A phenylalanine, the second of an adjacent pair, offered its large, greasy ring from a loop of the target, Arabidopsis thaliana STRICTOSIDINE SYNTHASE-LIKE 2 (SSL2). The binder was a 122-residue nanobody, and each step edited the best design so far, called the reference. All structures and binding effects here came from computation, not measurement.

Target sequence: EGPKHGGESMLTVQIPDFRLIPTTGALGPESFVFDFFGDGPYTGLSDGRIVKWLANESRWIDFAVTTSAREGCEGPHEHQRTEHVCGRPLGLAFDKSTGDLYIADAYMGLLKVGPTGGVATQVLPRELNEALRFTNSLDINPRTGVVYFTDSSSVYQRRNYIGAMMSGDKTGRLMKYDNTKQVTTLLSNLAFVNGVALSQNGDYLLVVETAMCRILRYWLNETSVKSQSHDNYEIFAEGLPGFPDNIKRSPRGGFWVGLNTKHSKLTKFAMSNAWLGRAALGLPVDWMKVHSVWARYNGNGMAVRLSEDSGVILEVFEGKNENKWISISEVEEKDGTLWVGSVNTPFAGMYKI

Starting nanobody: QVQLVETGGGLVQPGGSLRLSCTASGFTFDDYAMNWVRQAPGKGLEWLSAISGNSGSISYADSVKGRFTISRDNAKNTLYLQMNSLQPDDTAVYFCAKDSYYDFWSGYLDYWGQGTQVTVSS

The two are predicted to dock like this:
């Protein structure tokens, strides 16, 4: 049962008390994690830095970088053009047993850095890590240390994500990495796989397929060989009102899902006609730049909180008027506060509920 | 100016092997990832394999994994595809293609060879 409703009768979150928190020298605080001491949040930025919020000092400090070569990475420029050199950390999760921060960097693969920060290092053997073309998101089972992560496309890198959206590409994968140092593919043939979130008791994963505007539930407690081929997952939510990005468990139950932009009739037509999208990609047009200009003037980001039982929408988050979000990638809820992220804003949102 | 020339195609019986070569000129070969792509009669293009500039990353389409092996010799500006256990479904024109970047993760293949015909028939 998906979030299908007879209209916009969803509960709307009323958040009058909020603060926009600038990021220094970079864009796109698109995901957030707190360490196991409750400190943070930590977020990855468009220049390859990971920064940590010091709440008592109301400022960000540099915590880590995903590459050691930093010349030309920081400061004002088109960061998308340098992400493949500087790194672009998208997903973050702490390993409870070591305090290490694991990082899904779109270009540098699956990385980690110790609890004191610094230059992140590869987790996987070199050839396996270099095969990751668009590492997007991860989550870690705090009891077992198993890392679940997504590779959005084996064809399109993040800097060409419009191709993954428009081409009908289904090369996305959900994988795990465990203490045997082995990478196991859990699901393949996914359409722009994005966020992943582990259930509270560790018995399933929710996995976002951005290009299909849906969320799958993948069961981890497999008891049958027959389930491995096509029964191990189900549709958790479909027909979402926008293109889903990251997914995070809410302490109030359910899951927050960032929706980068609401659907339009044009986007639905394009999704139904991948052949036309592939033809358009063949033209000598910078579709990434076209989309970025369009989004600047027409951006319409939102987030929804889904019921963990039924996948129906329980809450809707949208900014108002001059505080409207061009795009929302994630909502991280902690201690009565919503931390709101975007791939392209020079600030994070902090909203008290 | 960029030129890619494929050789080594031909007629082979099912179960047989062929080795394709692609000689590159007009660019610094080891700065770029290289790809193999094929087109069967009446079908669209099918990407087969890619290799990074330093051979540090290699990827295969599921249809050829375990049977085909991509390699490169940067000293000779040459890309290779070793094809084993060939079947009639492998009949196609095989193209060598330059990636626009060092890694094969770029959004497009910017230069192509003319292709070499591989025919698998009993």
């Amino acid at each position: 049962e998906g979030p299908k409703h007879g209209g916009e009768s969803m509960l709307t979150v009323q958040i009058p008390d909020f603060r926009l928190i600038p990021t220094t020298g970079a864009l796109g605080p698109e995901s957030f994690v707190f360490d196991f001491f409750g400190d943070g949040p930590y977020t990855g930025l468009s220049d390859g830095r990971i920064v940590k919020w010091l709440a008592n000092e109301s400022r960000w400090i540099d915590f880590a970088v995903t590459t050691s070569a930093r010349e030309g990475c920081e400061g004002p420029h088109e960061h998308q053009r340098t992400e493949h050199v500087c790194g672009r950390p998208l997903g973050l999760a702490f390993d409870k047993s070591t305090g290490d921060l694991y990082i899904a960097d779109a270009y540098m693969g699956l990385l980690k850095v110790g609890p004191t920060g610094g230059v992140a290092t590869q987790v996987l053997p070199r050839e396996l890590n270099e095969a990751l073309r668009f590492t997007n998101s991860l989550d870690i089972n705090p009891r077992t240390g198993v890392v679940y992560f997504t590779d959005s496309s084996s064809v399109y890198q993040r800097r060409n994500y419009i191709g993954a959206m428009m081409s009908g590409d289904k090369t996305g994968r959900l994988m795990k990495y465990d203490n045997t140092k082995q990478v196991t593919t859990l699901l393949s043939n996914l359409a722009f796989v994005n966020g992943v979130a582990l259930s509270q008791n560790g018995d399933y994963l929710l996995v976002v397929e951005t290009a299909m505007c849906r969320i799958l539930r993948y069961w981890l407690n497999e008891t049958s060989v027959k389930s491995q081929s096509h029964d191990n997952y189900e549709i958790f939510a479909e027909g979402l009102p926008g293109f889903p990005d990251n997914i995070k468990r809410s302490p109030r139950g359910g899951f927050w899902v960032g929706l980068n932009t609401k659907h339009s009739k044009l986007t639905k037509f394009a999704m139904s006609n991948a052949w036309l999208g592939r033809a358009a990609l063949g033209l000598p047009v910078d579709w990434m730049k076209v989309h970025s200009v369009w989004a600047r003037y027409n951006g319409n980001g939102m987030a929804v909180r889904l019921s963990e039982d039924s996948g129906v929408i329980l809450e809707v988050f949208e900014g108002k008027n001059e505080n409207k979000w061009i795009s929302i990638s994630e909502v991280e809820e902690k201690d009565g506060t919503l931390w709101v992220g975007s791939v392209n804003t020079p600030f994070a949102g902090m909203y008290k509920i | 100016q960029v030129q890619l020339v494929e050789t080594g195609g031909g007629l082979v019986q099912p179960g047989g092997s062929l080795r394709l070569s692609c000689t590159a000129s007009g660019f610094t070969f080891d700065d770029y990832a290289m790809n193999w792509v094929r087109q069967a009669p009446g079908k669209g293009l099918e990407w087969l394999s890619a290799i990074s500039g330093n051979s540090g990353s290699i990827s295969y389409a599921d249809s050829v994994k375990g049977r085909f092996t991509i390699s490169r010799d940067n000293a000779k500006n040459t890309l290779y595809l070793q094809m084993n256990s060939l079947q009639p479904d492998d009949t196609a024109v095989y193209f060598c293609a330059k990636d626009s970047y060092y890694d094969f993760w770029s959004g497009y293949l910017d230069y192509w060879g003319q292709g070499t015909q591989v025919t698998v028939s009993s």

Numbering runs sequentially along each chain, not by an antibody scheme.

## Step 1: A50G+L109M

The edits changed Ala50 in CDR2 and Leu109 in CDR3. Neither had assignable contacts, because the starting nanobody could not be placed reliably on SSL2. What the pair did to predicted binding was essentially nothing. The variant was just as hard to place, and the start remained the reference.

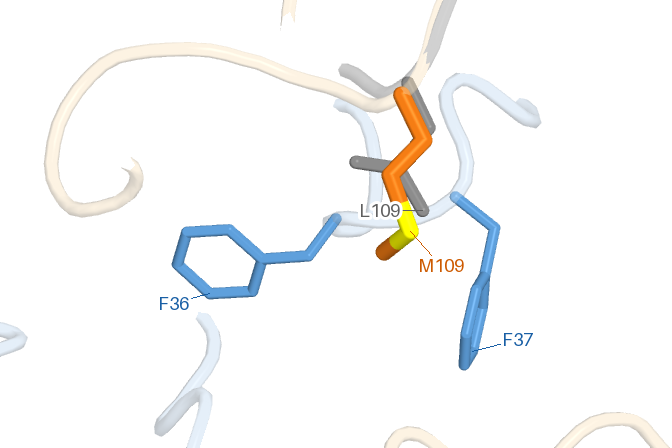
L109M near target Phe36 and Phe37, with the old binder overlaid on the new pose, the old side chain gray, the new orange and target residues blue. Dashes in these pictures mark polar contacts in a single prediction; the text goes by what most predictions agree on, which may be fewer bonds.

## Step 2: A50G+Y102S

A50G returned alongside an edit at CDR3's Tyr102, again without known contacts. With both in place, the binder was predicted to match the poor reference. No convincing pose emerged, and neither edit was kept.

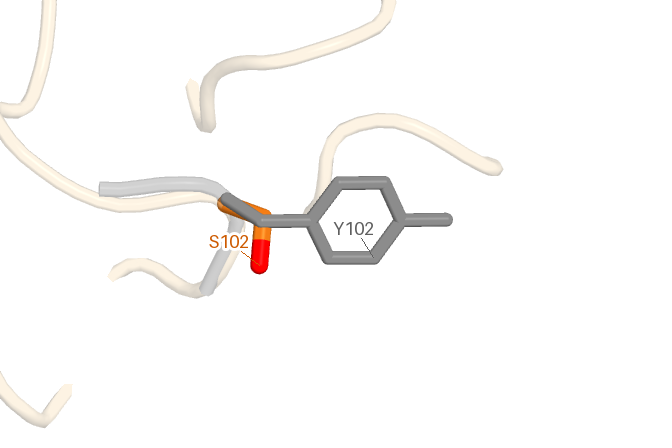
Y102S in overlay, with no target residue close enough to draw.

## Step 3: A61P+F95Y+W105Y+S106W+L109M

Framework residues Ala61 and Phe95 changed together with CDR3's Trp105, Ser106 and Leu109, all still without defined partners. The prediction was improved binding, and this became the reference.

A credible pose appeared. Tyr105 lay against target Pro142 and Arg143 and made a backbone hydrogen bond to Lys96, while Trp106 met target Pro142, Gln200 and Arg249. Met109 nestled against target Phe36 and Phe37, pairing backbones with Phe36. Pro61 and Tyr95 had no lasting contacts.

A broad indole and a flexible methionine plausibly suited these surfaces, but no single edit could take the credit, and L109M had not rescued step 1.

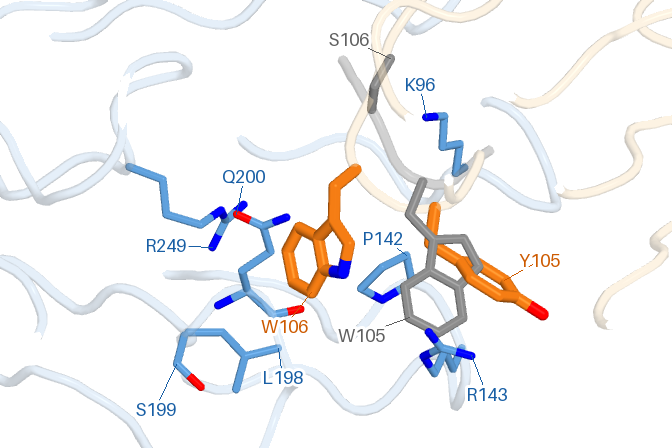
W105Y+S106W in overlay, with target Lys96, Pro142, Arg143, Leu198, Ser199, Gln200 and Arg249.

## Step 4: S55G

Ser55 in CDR2 had no consistent target contact. If it became glycine, the prediction said, binding would probably be untouched. Gly55 found no partner either. Contacts shuffled elsewhere, including a new hydrogen bond from binder Asn35 to target Lys96, but the reference stayed.

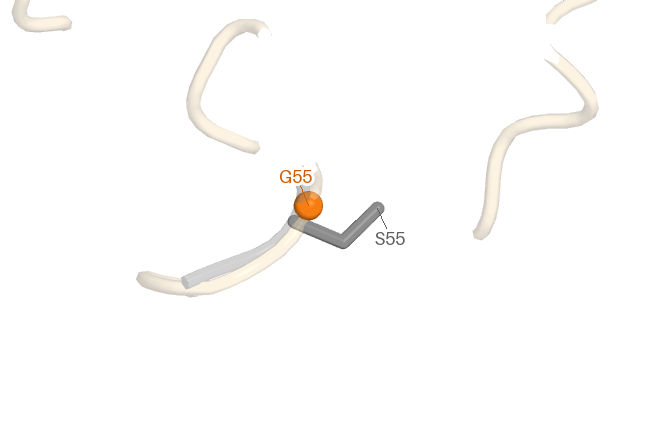
S55G in overlay, with no target residue within drawing range.

## Step 5: F104S

Phe104 in CDR3 had made a backbone hydrogen bond to target Lys96. Under F104S, predicted affinity moved upward, and the edit was kept.

Ser104 only grazed target Gln200. Binder Asn35 gained its bond to target Lys96, but that had brought no benefit in step 4. Perhaps shedding a bulky ring with no packing partner helped the loop settle, though the contacts left the cause open.

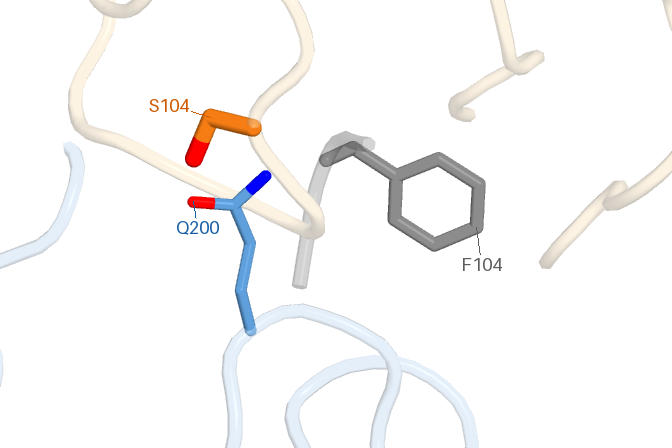
F104S in overlay, beside target Gln200.

## Step 6: V5Q+G44E+L45R+S59Y

Framework Leu45 had rested on target Phe37, CDR2's Ser59 had brushed target Arg143, and Val5 and Gly44 had no stable contacts. The computed call was weakened binding, and the set was dropped. The variant lost its reliable pose. Adding neighbouring charges by a hydrophobic contact may have hurt, but any of the edits could have been responsible.

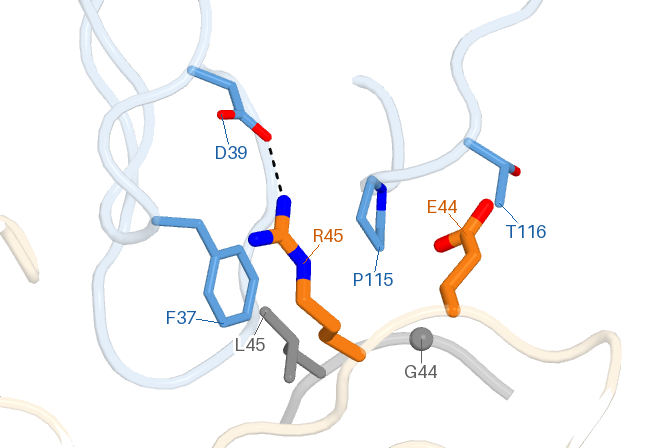
G44E+L45R with target Phe37, Asp39, Pro115 and Thr116.

## Step 7: V37F+W47F

The binder's framework Val37 and Trp47 had both touched target Phe37, with Trp47 also reaching Lys96 and Ser97. What these edits did to modelled binding was next to nothing, so the reference stood.

The pose, however, changed. The binder's new Phe37 met target Leu27 and Pro346, and its Phe47 met target Pro22 and Pro346. A ring replacing the small valine may have crowded the original arrangement.

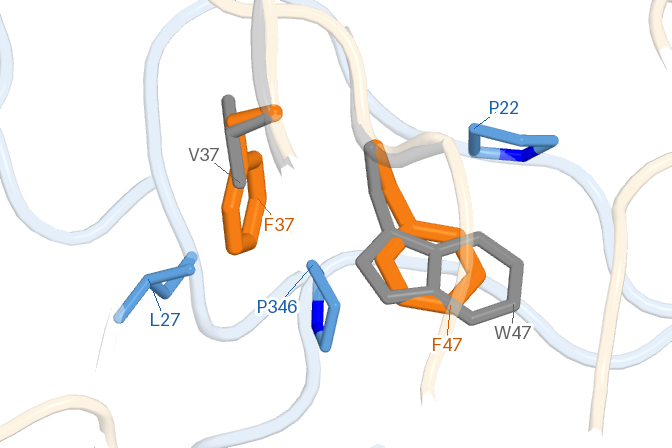
V37F+W47F in overlay, with target Pro22, Leu27 and Pro346.

## Step 8: T7S

Framework Thr7 had no regular target partner. With T7S in place, the binder was predicted to match the reference, which was retained. Ser7 also stayed out of contact, and new interactions elsewhere, such as binder Tyr101 with target Arg249, brought no evident advantage.

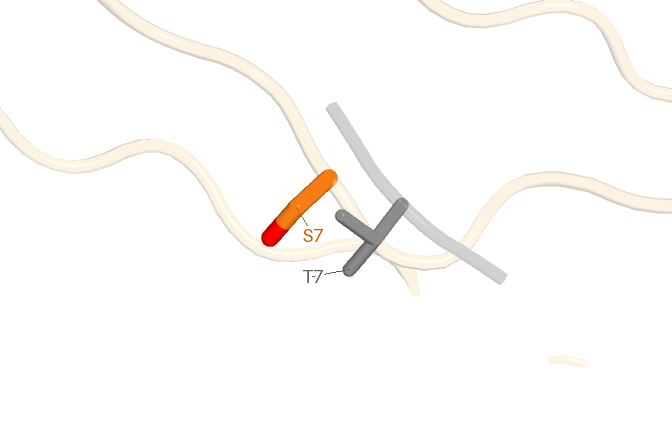
T7S, with no target residue near enough to show.

## Step 9: T23A+Q87R

Neither Thr23 nor Gln87, both in the framework, had engaged the target. The prediction was severely impaired binding, and the pair was discarded. The variant could no longer be placed with confidence, which the old contacts did not explain.

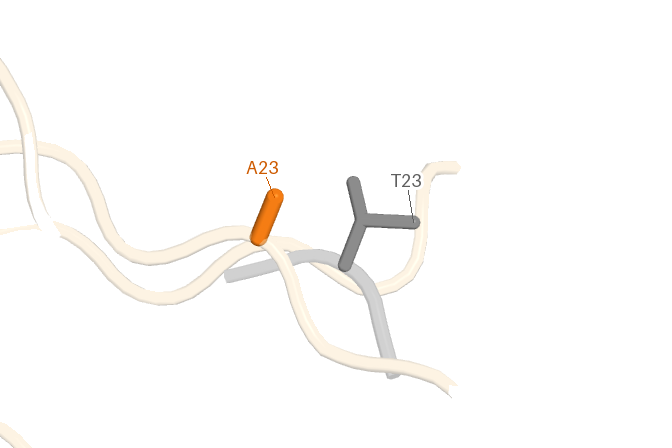
T23A, with no target residue close enough to draw.

## Step 10: L45R+W47F+S57D+A75S

Binder Leu45 had leaned on target Phe37, and Trp47 on target Phe37, Lys96 and Ser97. CDR2's Ser57 had hydrogen-bonded to target Arg143, while framework Ala75 had no partner. If these edits were made, binding would be expected to improve, so the variant became the reference.

Arg45 kept the contact with target Phe37 and added a salt bridge to Asp39. Asp57 formed another with target Arg143, Phe47 touched only target Lys96, and Ser75 remained uninvolved. Charge pairing was a likely contributor, since arginine can lay its stem on a ring while its tip reaches an acid. Still, L45R had also been in step 6's losing set, so its company seemed to matter.

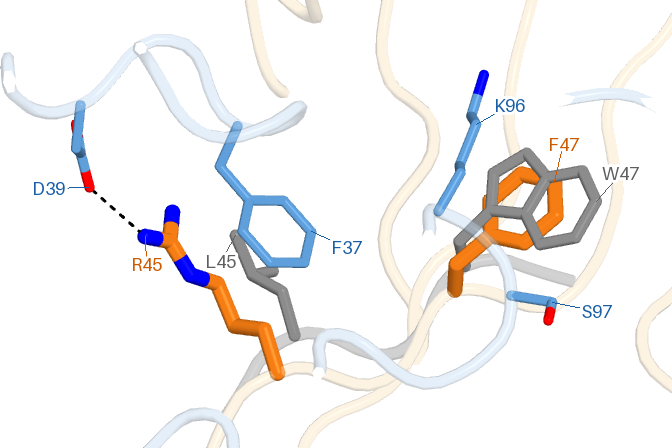
L45R+W47F with target Phe37, Asp39, Lys96 and Ser97.

## Step 11: Y101N+G107R

In CDR3, Tyr101 had packed against and hydrogen-bonded to target Gln200, while Gly107 had skimmed target Phe36. Under these edits, computed affinity hardly moved, and the reference held.

In a shifted pose, Arg107 formed a salt bridge with target Glu332, but Asn101 only brushed target Gln200 and Arg249. Binder Trp106 also lost its hydrogen bond to the Gln200 backbone. Gains and losses may have cancelled.

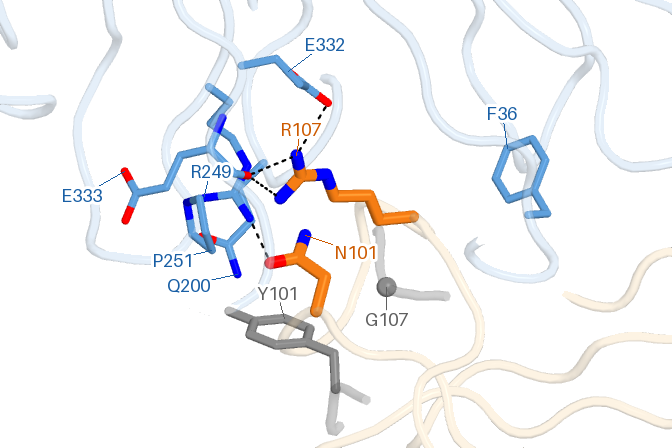
Y101N+G107R with target Phe36, Gln200, Arg249, Pro251, Glu332 and Glu333.

## Step 12: T23A+Q87R

This pair recurred on the newer reference, where Thr23 and Gln87 still lacked target contacts. The computed call was probably weakened binding, and it was dropped again. Neither new residue engaged SSL2, but binder Tyr108 lost its hold on target Asp335, and Pro61 left target Ser97. Any cost was presumably indirect.

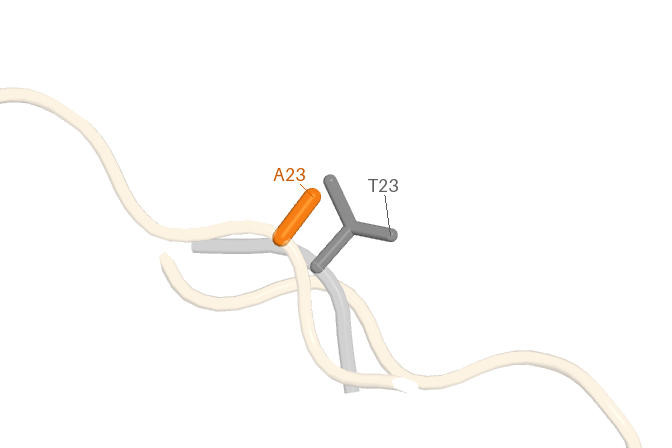
T23A, with no target residue within drawing range.

## Step 13: P61A

Framework Pro61 had sat against target Ser97. The prediction for restoring alanine was unaltered binding, and proline stayed. Ala61 made only glancing contact with Ser97, suggesting that this packing mattered little.

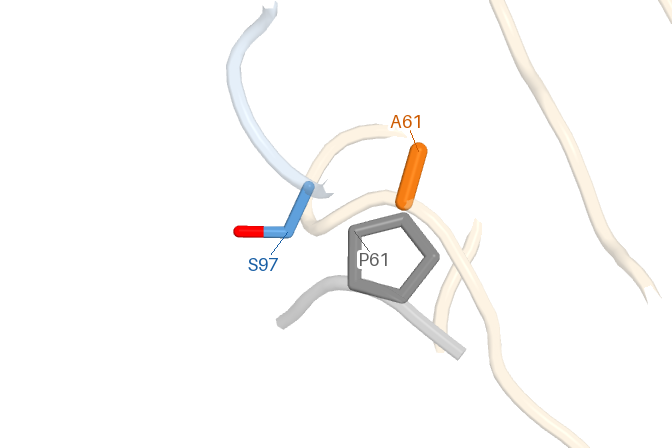
P61A beside target Ser97.

## Step 14: R45L+A50E

Binder Arg45 had engaged target Phe37 and Asp39, while Ala50 had just reached target Lys96. With R45L+A50E in place, the binder was predicted to underperform the reference and was set aside.

Leu45 still touched target Phe37 but could not pair with Asp39. Glu50 gained a salt bridge to target Lys96, while Tyr108 lost target Asp335. The new charge pair may not have repaid the lost one plus the cost of stripping water from glutamate, though neither edit was tested alone.

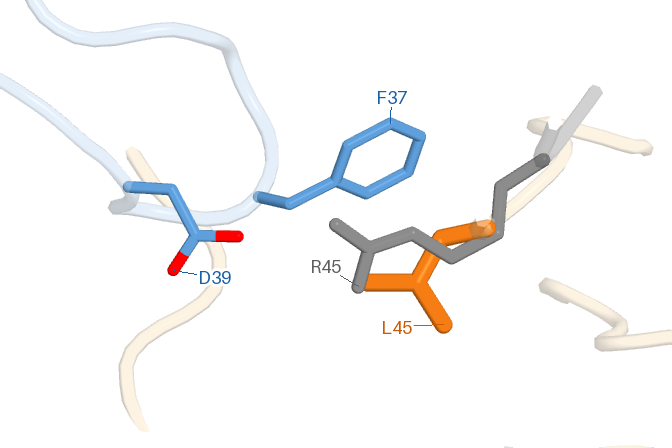
R45L with target Phe37 and Asp39.

## Step 15: F47W

Framework Phe47 had rested against target Lys96. The prediction for restoring tryptophan was essentially unaltered binding, so phenylalanine stayed. Trp47 touched target Lys96 and Ser97, while binder Asn35 and Pro61 lost their contacts with those residues. Either ring seemed adequate, suggesting that step 10's gain came from its other edits.

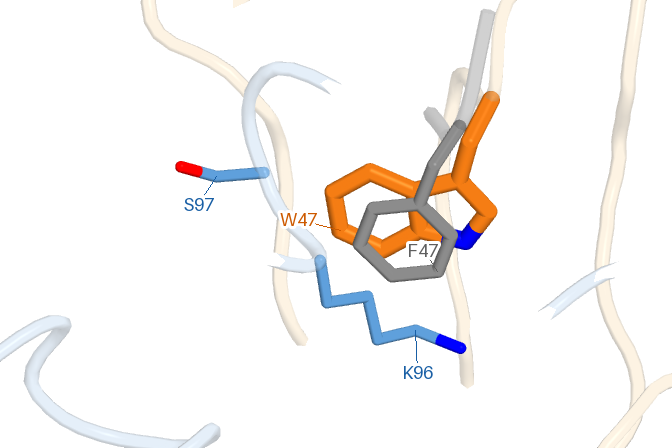
F47W with target Lys96 and Ser97.

## What the predictions favored

The best design came from step 10 and also carried the edits of steps 3 and 5. Its predicted binding was far better than the start's, with moderate confidence in the interface.

Final nanobody: QVQLVETGGGLVQPGGSLRLSCTASGFTFDDYAMNWVRQAPGKGREFLSAISGNSGDISYPDSVKGRFTISRDNSKNTLYLQMNSLQPDDTAVYYCAKDSYYDSYWGYMDYWGQGTQVTVSS

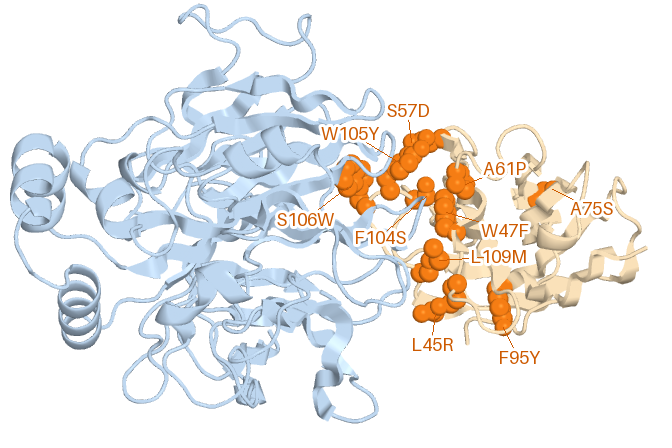
The final complex, with the target pale blue, the binder pale orange and side chains that differ from the start as orange spheres.

The predictions favored a nonpolar cradle for target Phe37, built from binder Val37, Met109, Trp112 and Arg45's stem. They also favored complementary charges: binder Arg45 facing target Asp39, and binder Asp57 and Asp103 facing target Arg143.

CDR3 aromatics covered much of the rest. Tyr101, Tyr105 and Trp106 spread over the target's Pro142 and Gln200 region, while Tyr108 spanned target Phe36 and Asp335. Binder position 104 did better with small serine than with phenylalanine, and position 47 accepted either phenylalanine or tryptophan against target Lys96.

The combinations to avoid were R45L+A50E, V5Q+G44E+L45R+S59Y and, despite its lack of direct contacts, T23A+Q87R. New salt bridges accompanied better predicted binding only when the existing aromatic and charged contacts largely survived.